Student: The target is a LysM domain-containing protein from an Acidobacteriota bacterium: MPNPNLLEVGSQIVVPASVAPPRAPTKYTVGPGDTLWTIAQRQLHRSSCWSCIARANPELRDANLLHEGQVLLIPASCQP

The starting antibody Fv, numbered sequentially along each chain, is: VH: EVQLVESGGGLVQPGGSLRLSCAASGFTFSSNQMNWVRQAPGKGLEWVANIERSEGYTYYVDSVRGRFTISRDNAKNSLYLQMNSLRAEDTAVYYCARNTPPTSYSSGTTIDYWGQGTLVTVSS VL: DIQMTQSPSTLSASVGDRVTITCRASQSIGIQLAWYQQKPRKAPKLLIYKASTLQSGVPSRFSGSGSGTEFTLTISSLQPDDFATYYCQQNVDPPWTFGGGTKVEIK

Backbone model:
Amino acid sequence: MPNPNLLEVGSQIVVPASVAPPRAPTKYTVGPGDTLWTIAQRQLHRSSCWSCIARANPELRDANLLHEGQVLLIPASCQP
Amino acid sequence: EVQLVESGGGLVQPGGSLRLSCAASGFTFSSNQMNWVRQAPGKGLEWVANIERSEGYTYYVDSVRGRFTISRDNAKNSLYLQMNSLRAEDTAVYYCARNTPPTSYSSGTTIDYWGQGTLVTVSS
Amino acid sequence: DIQMTQSPSTLSASVGDRVTITCRASQSIGIQLAWYQQKPRKAPKLLIYKASTLQSGVPSRFSGSGSGTEFTLTISSLQPDDFATYYCQQNVDPPWTFGGGTKVEIK
């Protein structure tokens, strides 16, 4: 197993089962080619959290059709 | 015809550096996530690094984090791996590999094309 | 990290045999699993993605099944071209880990 407690600047980090404080909810502006899957990987460090983003943005009518510039609410934590 | 052509492999001493390149053609390079995957002699495949369609989002296996840097130049249709502080365990064939474009917001993508690989040997 | 355990490590079979290879994930990955074929001194080639979807150009004797934590690759009637090493890979979260491989050898 890779080092489970490692945190690094400038790279994606999978936070292990160690204690981490809850993040505050944030807003995310959809970029070119984004999907909920990739946004969840970047913002919540778990791609399965795409479902939590979907729940936090119930106005999404077709989540496969995100528009560049659209603003999404990213929840502070996720139990997908 | 899709092509991925790796270069820059060779023999290097422990602690040394190498820069791998991958020239892409036959597809819209800027539309795909890209990977480096390695295979030590006689061993299985190990995913090393991924870069999203833009340079701002990168992922690394823990054993190379802080030593290797994946980058891309979409204007040149090129993927790079800067390898510093090389160790004997980094000895492998390094493959350039592209992910499919996404087909759904609720699923990941897979590697659908691999280059032929470039050999890196780290030995005193 | 998600560990992928592949079995068997090596499998001996004859042309015409039905071959089954198993891949197990340490946690649920839904259907986010791919299978690759690799011949000696060659790059891997995608066979199956999303657990059961056959890549274009791959013979129909290859099939995949499973979801969650347990997955299989089946070759319904082994052909000479199928003697190779097979790898599974999870496509959920980084590090995007591979199984250890299954070498299919001529009996």

Tutor: Every structure and outcome here is predicted, and no binding has been measured.

Student: What does round one's mutation, H:T109P in CDR-H3, do?

Tutor: The starting design has no reliable pose, so the threonine has no assignable contacts. The variant ranks better and becomes the baseline. Proline makes no lasting target contact, but may help by stiffening the loop.

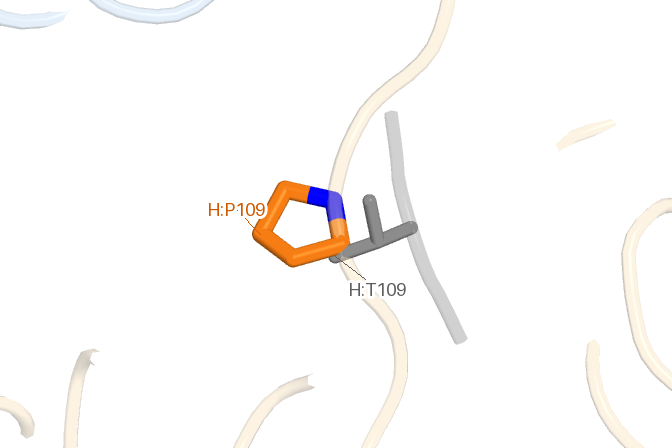
H:T109P has no target residue nearby; close-ups show old side chains in gray, new ones in orange and target residues in blue. In every panel, a dashed line is a polar contact in that particular model; the description keeps to bonds found in a majority of the models.

Student: What about its neighbor, H:G108E?

Tutor: The glycine grazes target W37. This mutation scores below the baseline and leaves the pose uncertain. Glutamate may be hard to accommodate in the loop's present shape.

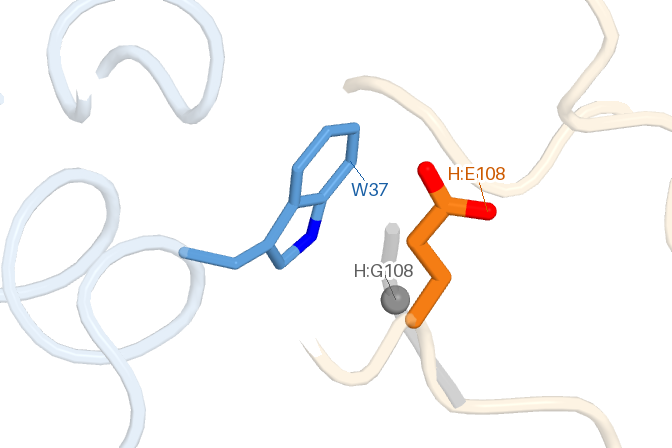
Overlay of H:G108E beside target W37.

Student: How does H:S106W/L:V92N fare?

Tutor: H:S106 rests against target W50, while the backbone of L:V92, in CDR-L3, hydrogen-bonds to target Q41 and S47. The pair ranks far worse, with no dependable pose. Either mutation could be responsible.

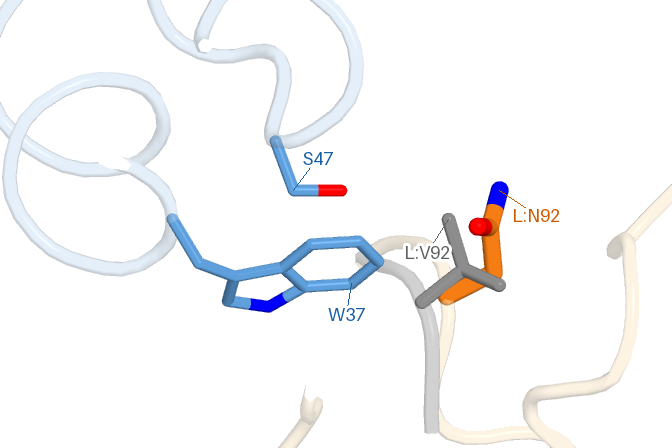
Overlay of L:V92N near target W37 and S47.

Student: And H:R53K/H:Y105P?

Tutor: H:R53, in CDR-H2, lies against target P32 and G33 and hydrogen-bonds to the P32 backbone. H:Y105 contacts target L36, W50, A63 and N64, and its backbone hydrogen-bonds to W37 and N64. The result scores far below the baseline, and no clear pose emerges. Proline lacks a backbone NH and lysine has less reach than arginine, so both sites could suffer.

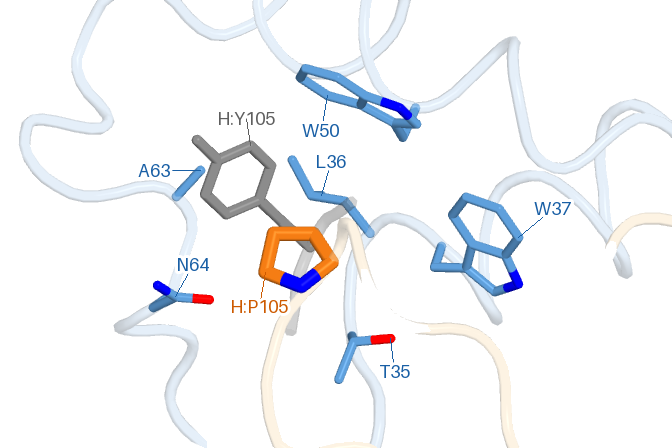
Overlay of H:Y105P among target L36, W37, W50 and N64.

Student: What happens with H:S104Y/H:S107R?

Tutor: Both serines brush target W37, and H:S104 also skims T35 and N64. This ranks far worse. The pose is unresolved, perhaps because two large side chains crowd the loop.

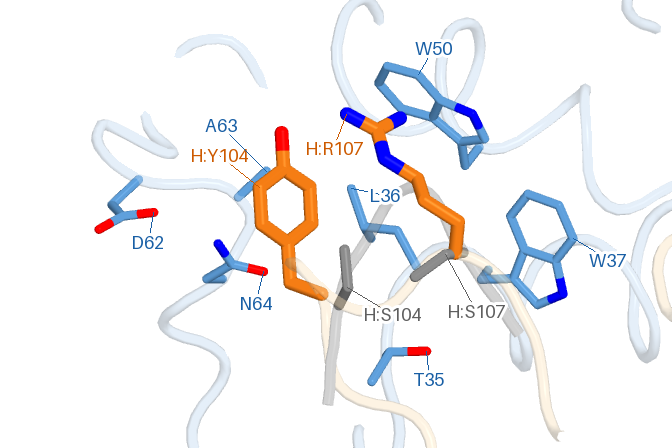
Overlay of H:S104Y/H:S107R near target T35, W37 and N64.

Student: Then H:Y105D, alone?

Tutor: It replaces the ring lying against target L36 and W50. The design scores far below the baseline and has no settled pose. A short, charged side chain probably suits that largely hydrophobic patch poorly.

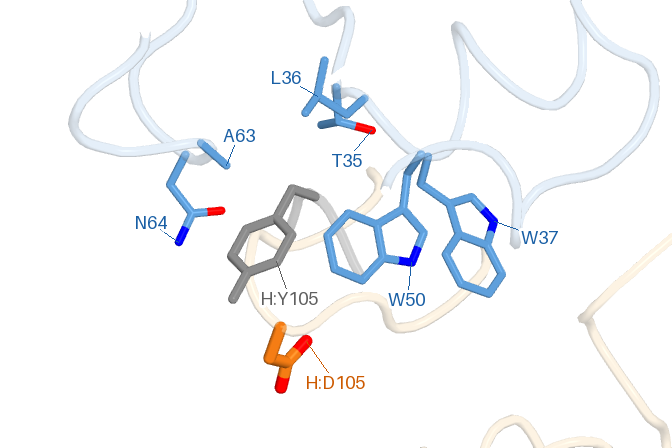
Overlay of H:Y105D near target L36, W37 and W50.

Student: What of H:S104V/L:D93E?

Tutor: H:S104 makes only glancing contacts, whereas L:D93 hydrogen-bonds to target Q41 and S47 and leans on R46. Together they rank far worse, without a trustworthy pose. Glutamate's extra length could misalign those bonds, though the valine may also matter.

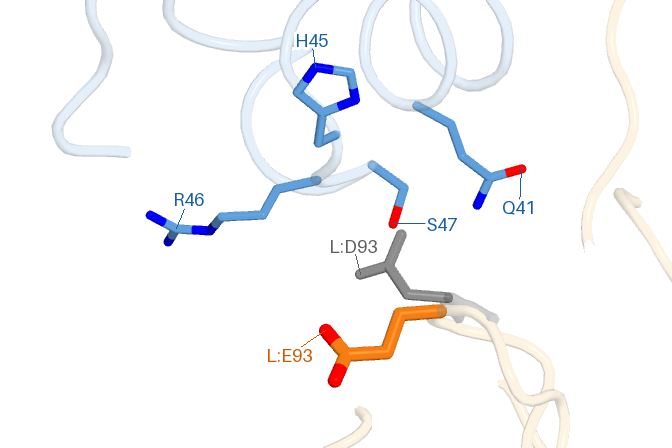
Overlay of L:D93E near target Q41, R46 and S47.

Student: Suppose we combine H:S106W/H:G108E/L:V92N?

Tutor: The old residues meet target W50, W37 and the Q41/S47 pair, respectively. The combination ranks worse, a smaller drop than without the glutamate. With the pose uncertain, contacts cannot explain the difference.

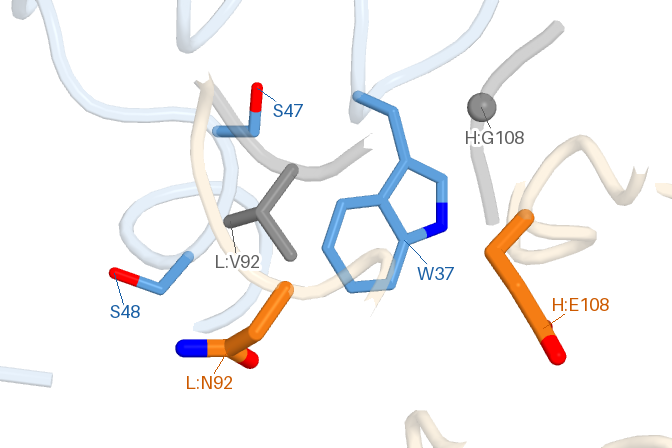
L:V92N/H:G108E with target W37, S47 and S48.

Student: How about H:Y105H?

Tutor: This again replaces the tyrosine against target L36 and W50. It ranks about level, so the baseline stays. Histidine contacts target T35, L36, N64 and L66, keeps the backbone bond with W37, and hydrogen-bonds to the L36 and N64 backbones. Elsewhere, H:P102 loses target T38 and L:D93 loses its bond to Q41, so gains and losses may cancel.

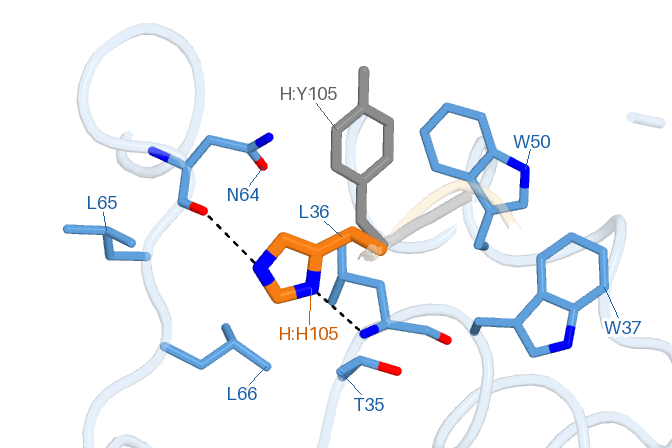
H:Y105H among target T35, L36, W37, N64 and L66.

Student: And H:G108E/L:Q32L?

Tutor: Both positions face target W37, with L:Q32 of CDR-L1 pressed against it. The pair scores far below the baseline, with no reliable pose. The glutamate alone cost less, which suggests that leucine is a poor substitute for this glutamine.

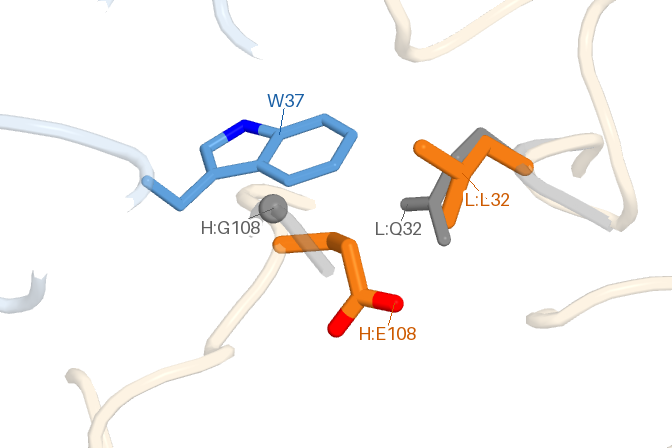
Overlay of L:Q32L/H:G108E around target W37.

Student: What does H:Y57H do?

Tutor: This CDR-H2 tyrosine lies against target R42. The ranking is essentially unchanged, and the baseline stands. Histidine keeps the contact, so either flat ring seems able to support the arginine.

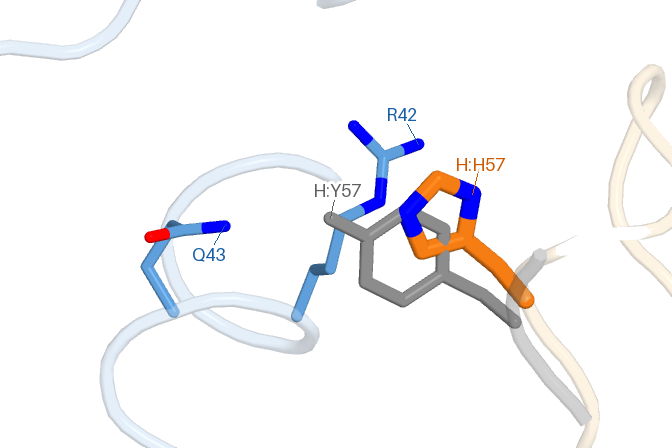
H:Y57H beside target R42 and Q43.

Student: Now H:S31N/H:Y105W?

Tutor: H:S31, in CDR-H1, has no persistent target contact, while H:Y105 sits against target L36 and W50. This ranks far worse, and the pose becomes doubtful. Tryptophan may be too bulky, although its effect is not isolated.

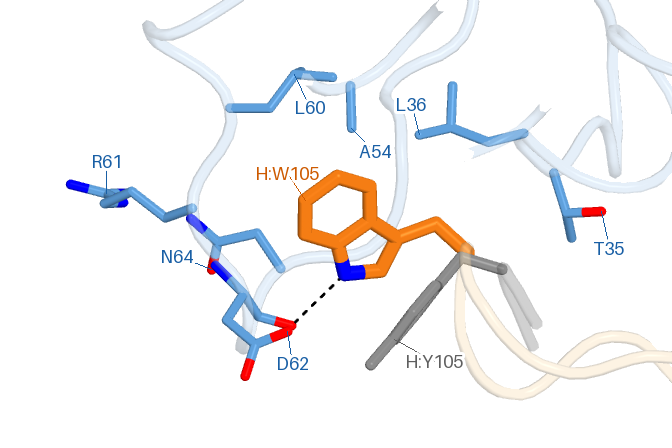
H:Y105W near target L36, A54, L60 and N64.

Student: What about L:Q32I/L:V92S/L:W96N?

Tutor: L:Q32 meets target W37, the L:V92 backbone bonds to Q41 and S47, and L:W96 rests on Q41. The trio scores far below the baseline and gives no clear pose. Disturbing three contact sites may remove too much light-chain support.

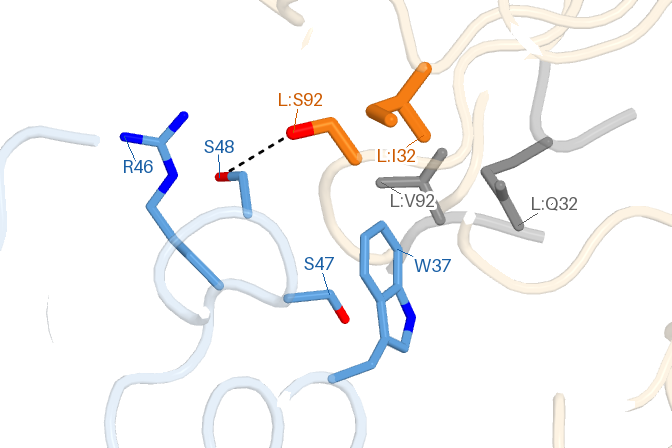
L:V92S/L:Q32I near target W37, R46, S47 and S48.

Student: And H:N32S/L:P94L?

Tutor: H:N32 makes no steady contact, and L:P94 touches target Q41. The pair ranks better and is carried forward. Serine stays out of contact and leucine keeps Q41, but the pose shifts. H:E52 gains target T38, H:Y59 gains Q41, and H:P102 moves from T38 to T35, while H:Y105 gives up W50 and its backbone bond with W37. The benefit may come from this reseating, which cannot be assigned to either mutation.

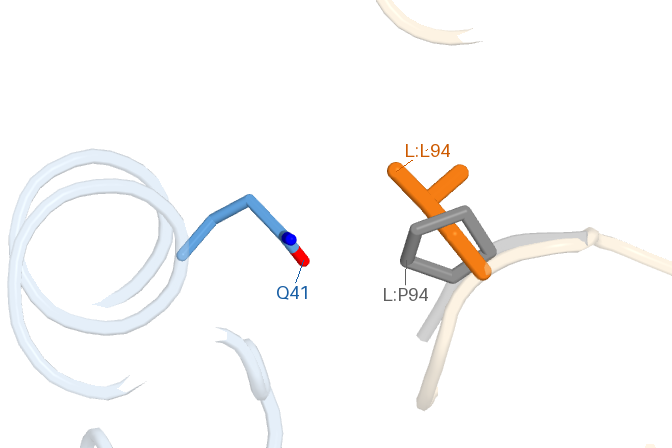
Overlay of L:P94L beside target Q41.

Student: From there, what does H:Y105G/L:N91L/L:L94Y do?

Tutor: H:Y105 now contacts target L36, L60, R61, D62 and L66, with backbone bonds to L36 and N64. L:N91 grazes W37, and L:L94 touches Q41. The variant scores below the baseline. Both light-chain replacements keep those contacts, but glycine only skims the target, so lost hydrophobic packing is a likely cause.

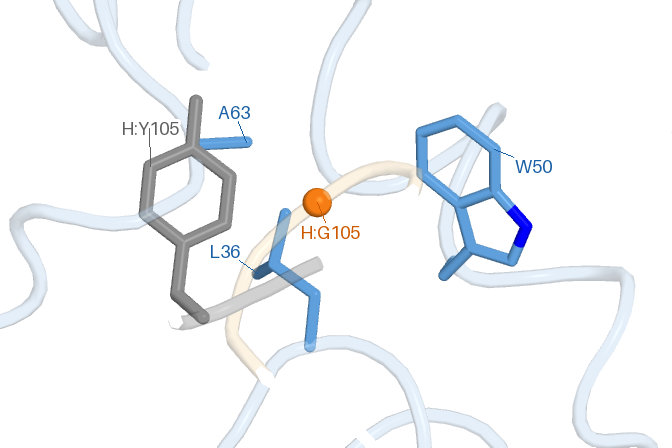
Overlay of H:Y105G near target L36, W50 and A63.

Student: How does H:Y105L/L:V92N do?

Tutor: The tyrosine lies among target L36, L60 and L66. L:V92 touches S48, and its backbone bonds to S47. This scores above the baseline and replaces it. Leucine keeps the tyrosine's packing partners, adds N64 and L65, and pairs its backbone with D62. L:N92 retains the S47 bond and adds a backbone bond with S48, while H:S106 and H:S107 gain backbone bonds to target D62 and W37. Leucine plausibly suits this leucine-rich patch, but the two mutations share the credit.

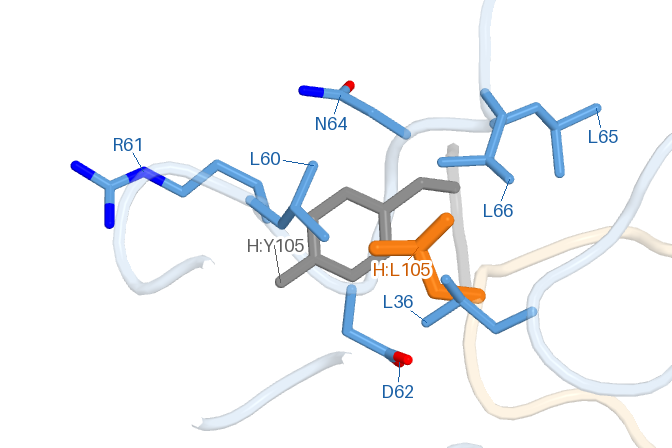
H:Y105L among target L36, L60, D62, L65 and L66.

Student: Then H:Y57M/H:P102K?

Tutor: H:Y57 supports target R42, and H:P102 rests on T35. These rank far worse, leaving no dependable pose. Losing the aromatic ring, loosening CDR-H3 or adding a positive charge could each contribute.

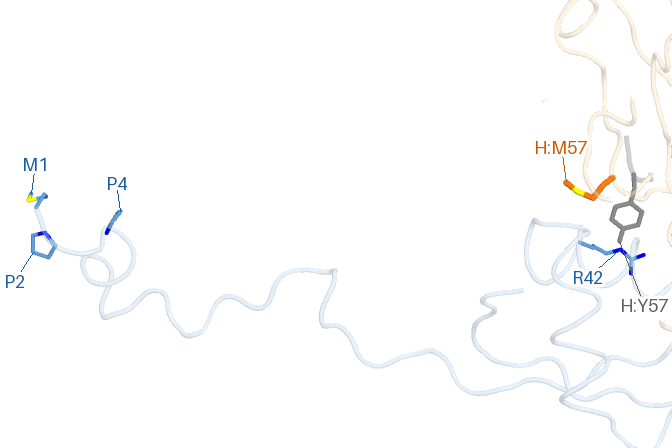
H:Y57M near target R42, M1, P2 and P4.

Student: And H:S106W/H:G108E/L:G30D?

Tutor: H:S106 touches target W50 and hydrogen-bonds to D62, H:G108 brushes W37, and L:G30, in CDR-L1, has no steady contact. The trio ranks better and becomes the baseline. The pose shifts, with H:W106 lying against target L36, A54 and L60 and bonding to the L60 backbone. H:E108 packs against W37 and L:D30 against W50. H:L105 gains target V30 and D34 but loses R61 and its backbone bond with D62. Both heavy-chain mutations appeared in earlier losing variants, so their fit probably depends on L:G30D, the intervening mutations, or both.

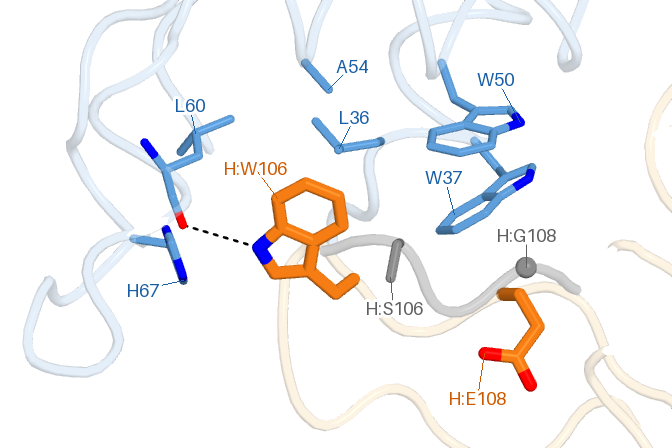
Overlay of H:S106W/H:G108E among target L36, W37, W50, A54 and L60.

Student: Which design is best overall?

Tutor: That one, carrying H:N32S/H:Y105L/H:S106W/H:G108E/H:T109P and L:G30D/L:V92N/L:P94L. It ranks far better than the start and has a confidently predicted interface. Its sequence is: VH: EVQLVESGGGLVQPGGSLRLSCAASGFTFSSSQMNWVRQAPGKGLEWVANIERSEGYTYYVDSVRGRFTISRDNAKNSLYLQMNSLRAEDTAVYYCARNTPPTSLWSEPTIDYWGQGTLVTVSS VL: DIQMTQSPSTLSASVGDRVTITCRASQSIDIQLAWYQQKPRKAPKLLIYKASTLQSGVPSRFSGSGSGTEFTLTISSLQPDDFATYYCQQNNDLPWTFGGGTKVEIK

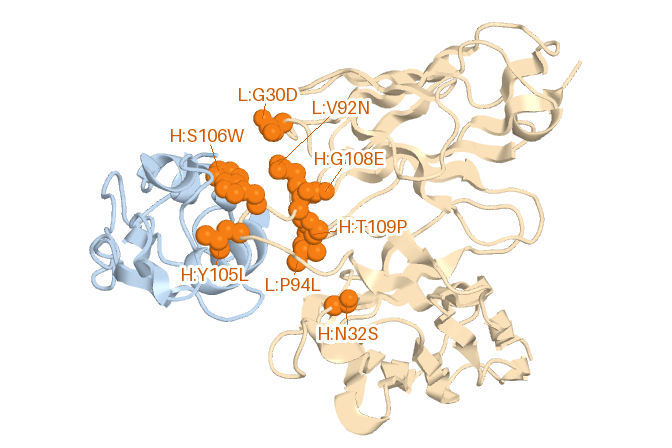
The final complex, with the target in pale blue, the binder in pale orange and mutated side chains as orange spheres.

Student: So what does this target want from a binder?

Tutor: The predictions favor hydrophobic CDR-H3 side chains against target L36 and L60, here H:L105 and H:W106. Target W37 is covered by H:E108, H:P109 and L:Q32, and W50 by L:D30 and L:N92.

Polar contacts flank that core. L:N92 and L:D93 hydrogen-bond to target S47 and S48, and acidic residues form salt bridges with its arginines: L:D93 with R46, and H:E52 with R42. A ring at H:57 suits R42, H:Y59 and L:L94 meet Q41, and H:R53 and H:P102 hold the target loop from P32 to T35.

The predictions disfavor aspartate at H:105 most clearly. Proline, glycine or tryptophan there, and replacements of L:Q32, L:D93, H:R53, H:P102 or H:S104, also fare poorly, though only in combinations. Tryptophan at H:106 and glutamate at H:108 are favored only in the final context, so judge each together with its surroundings.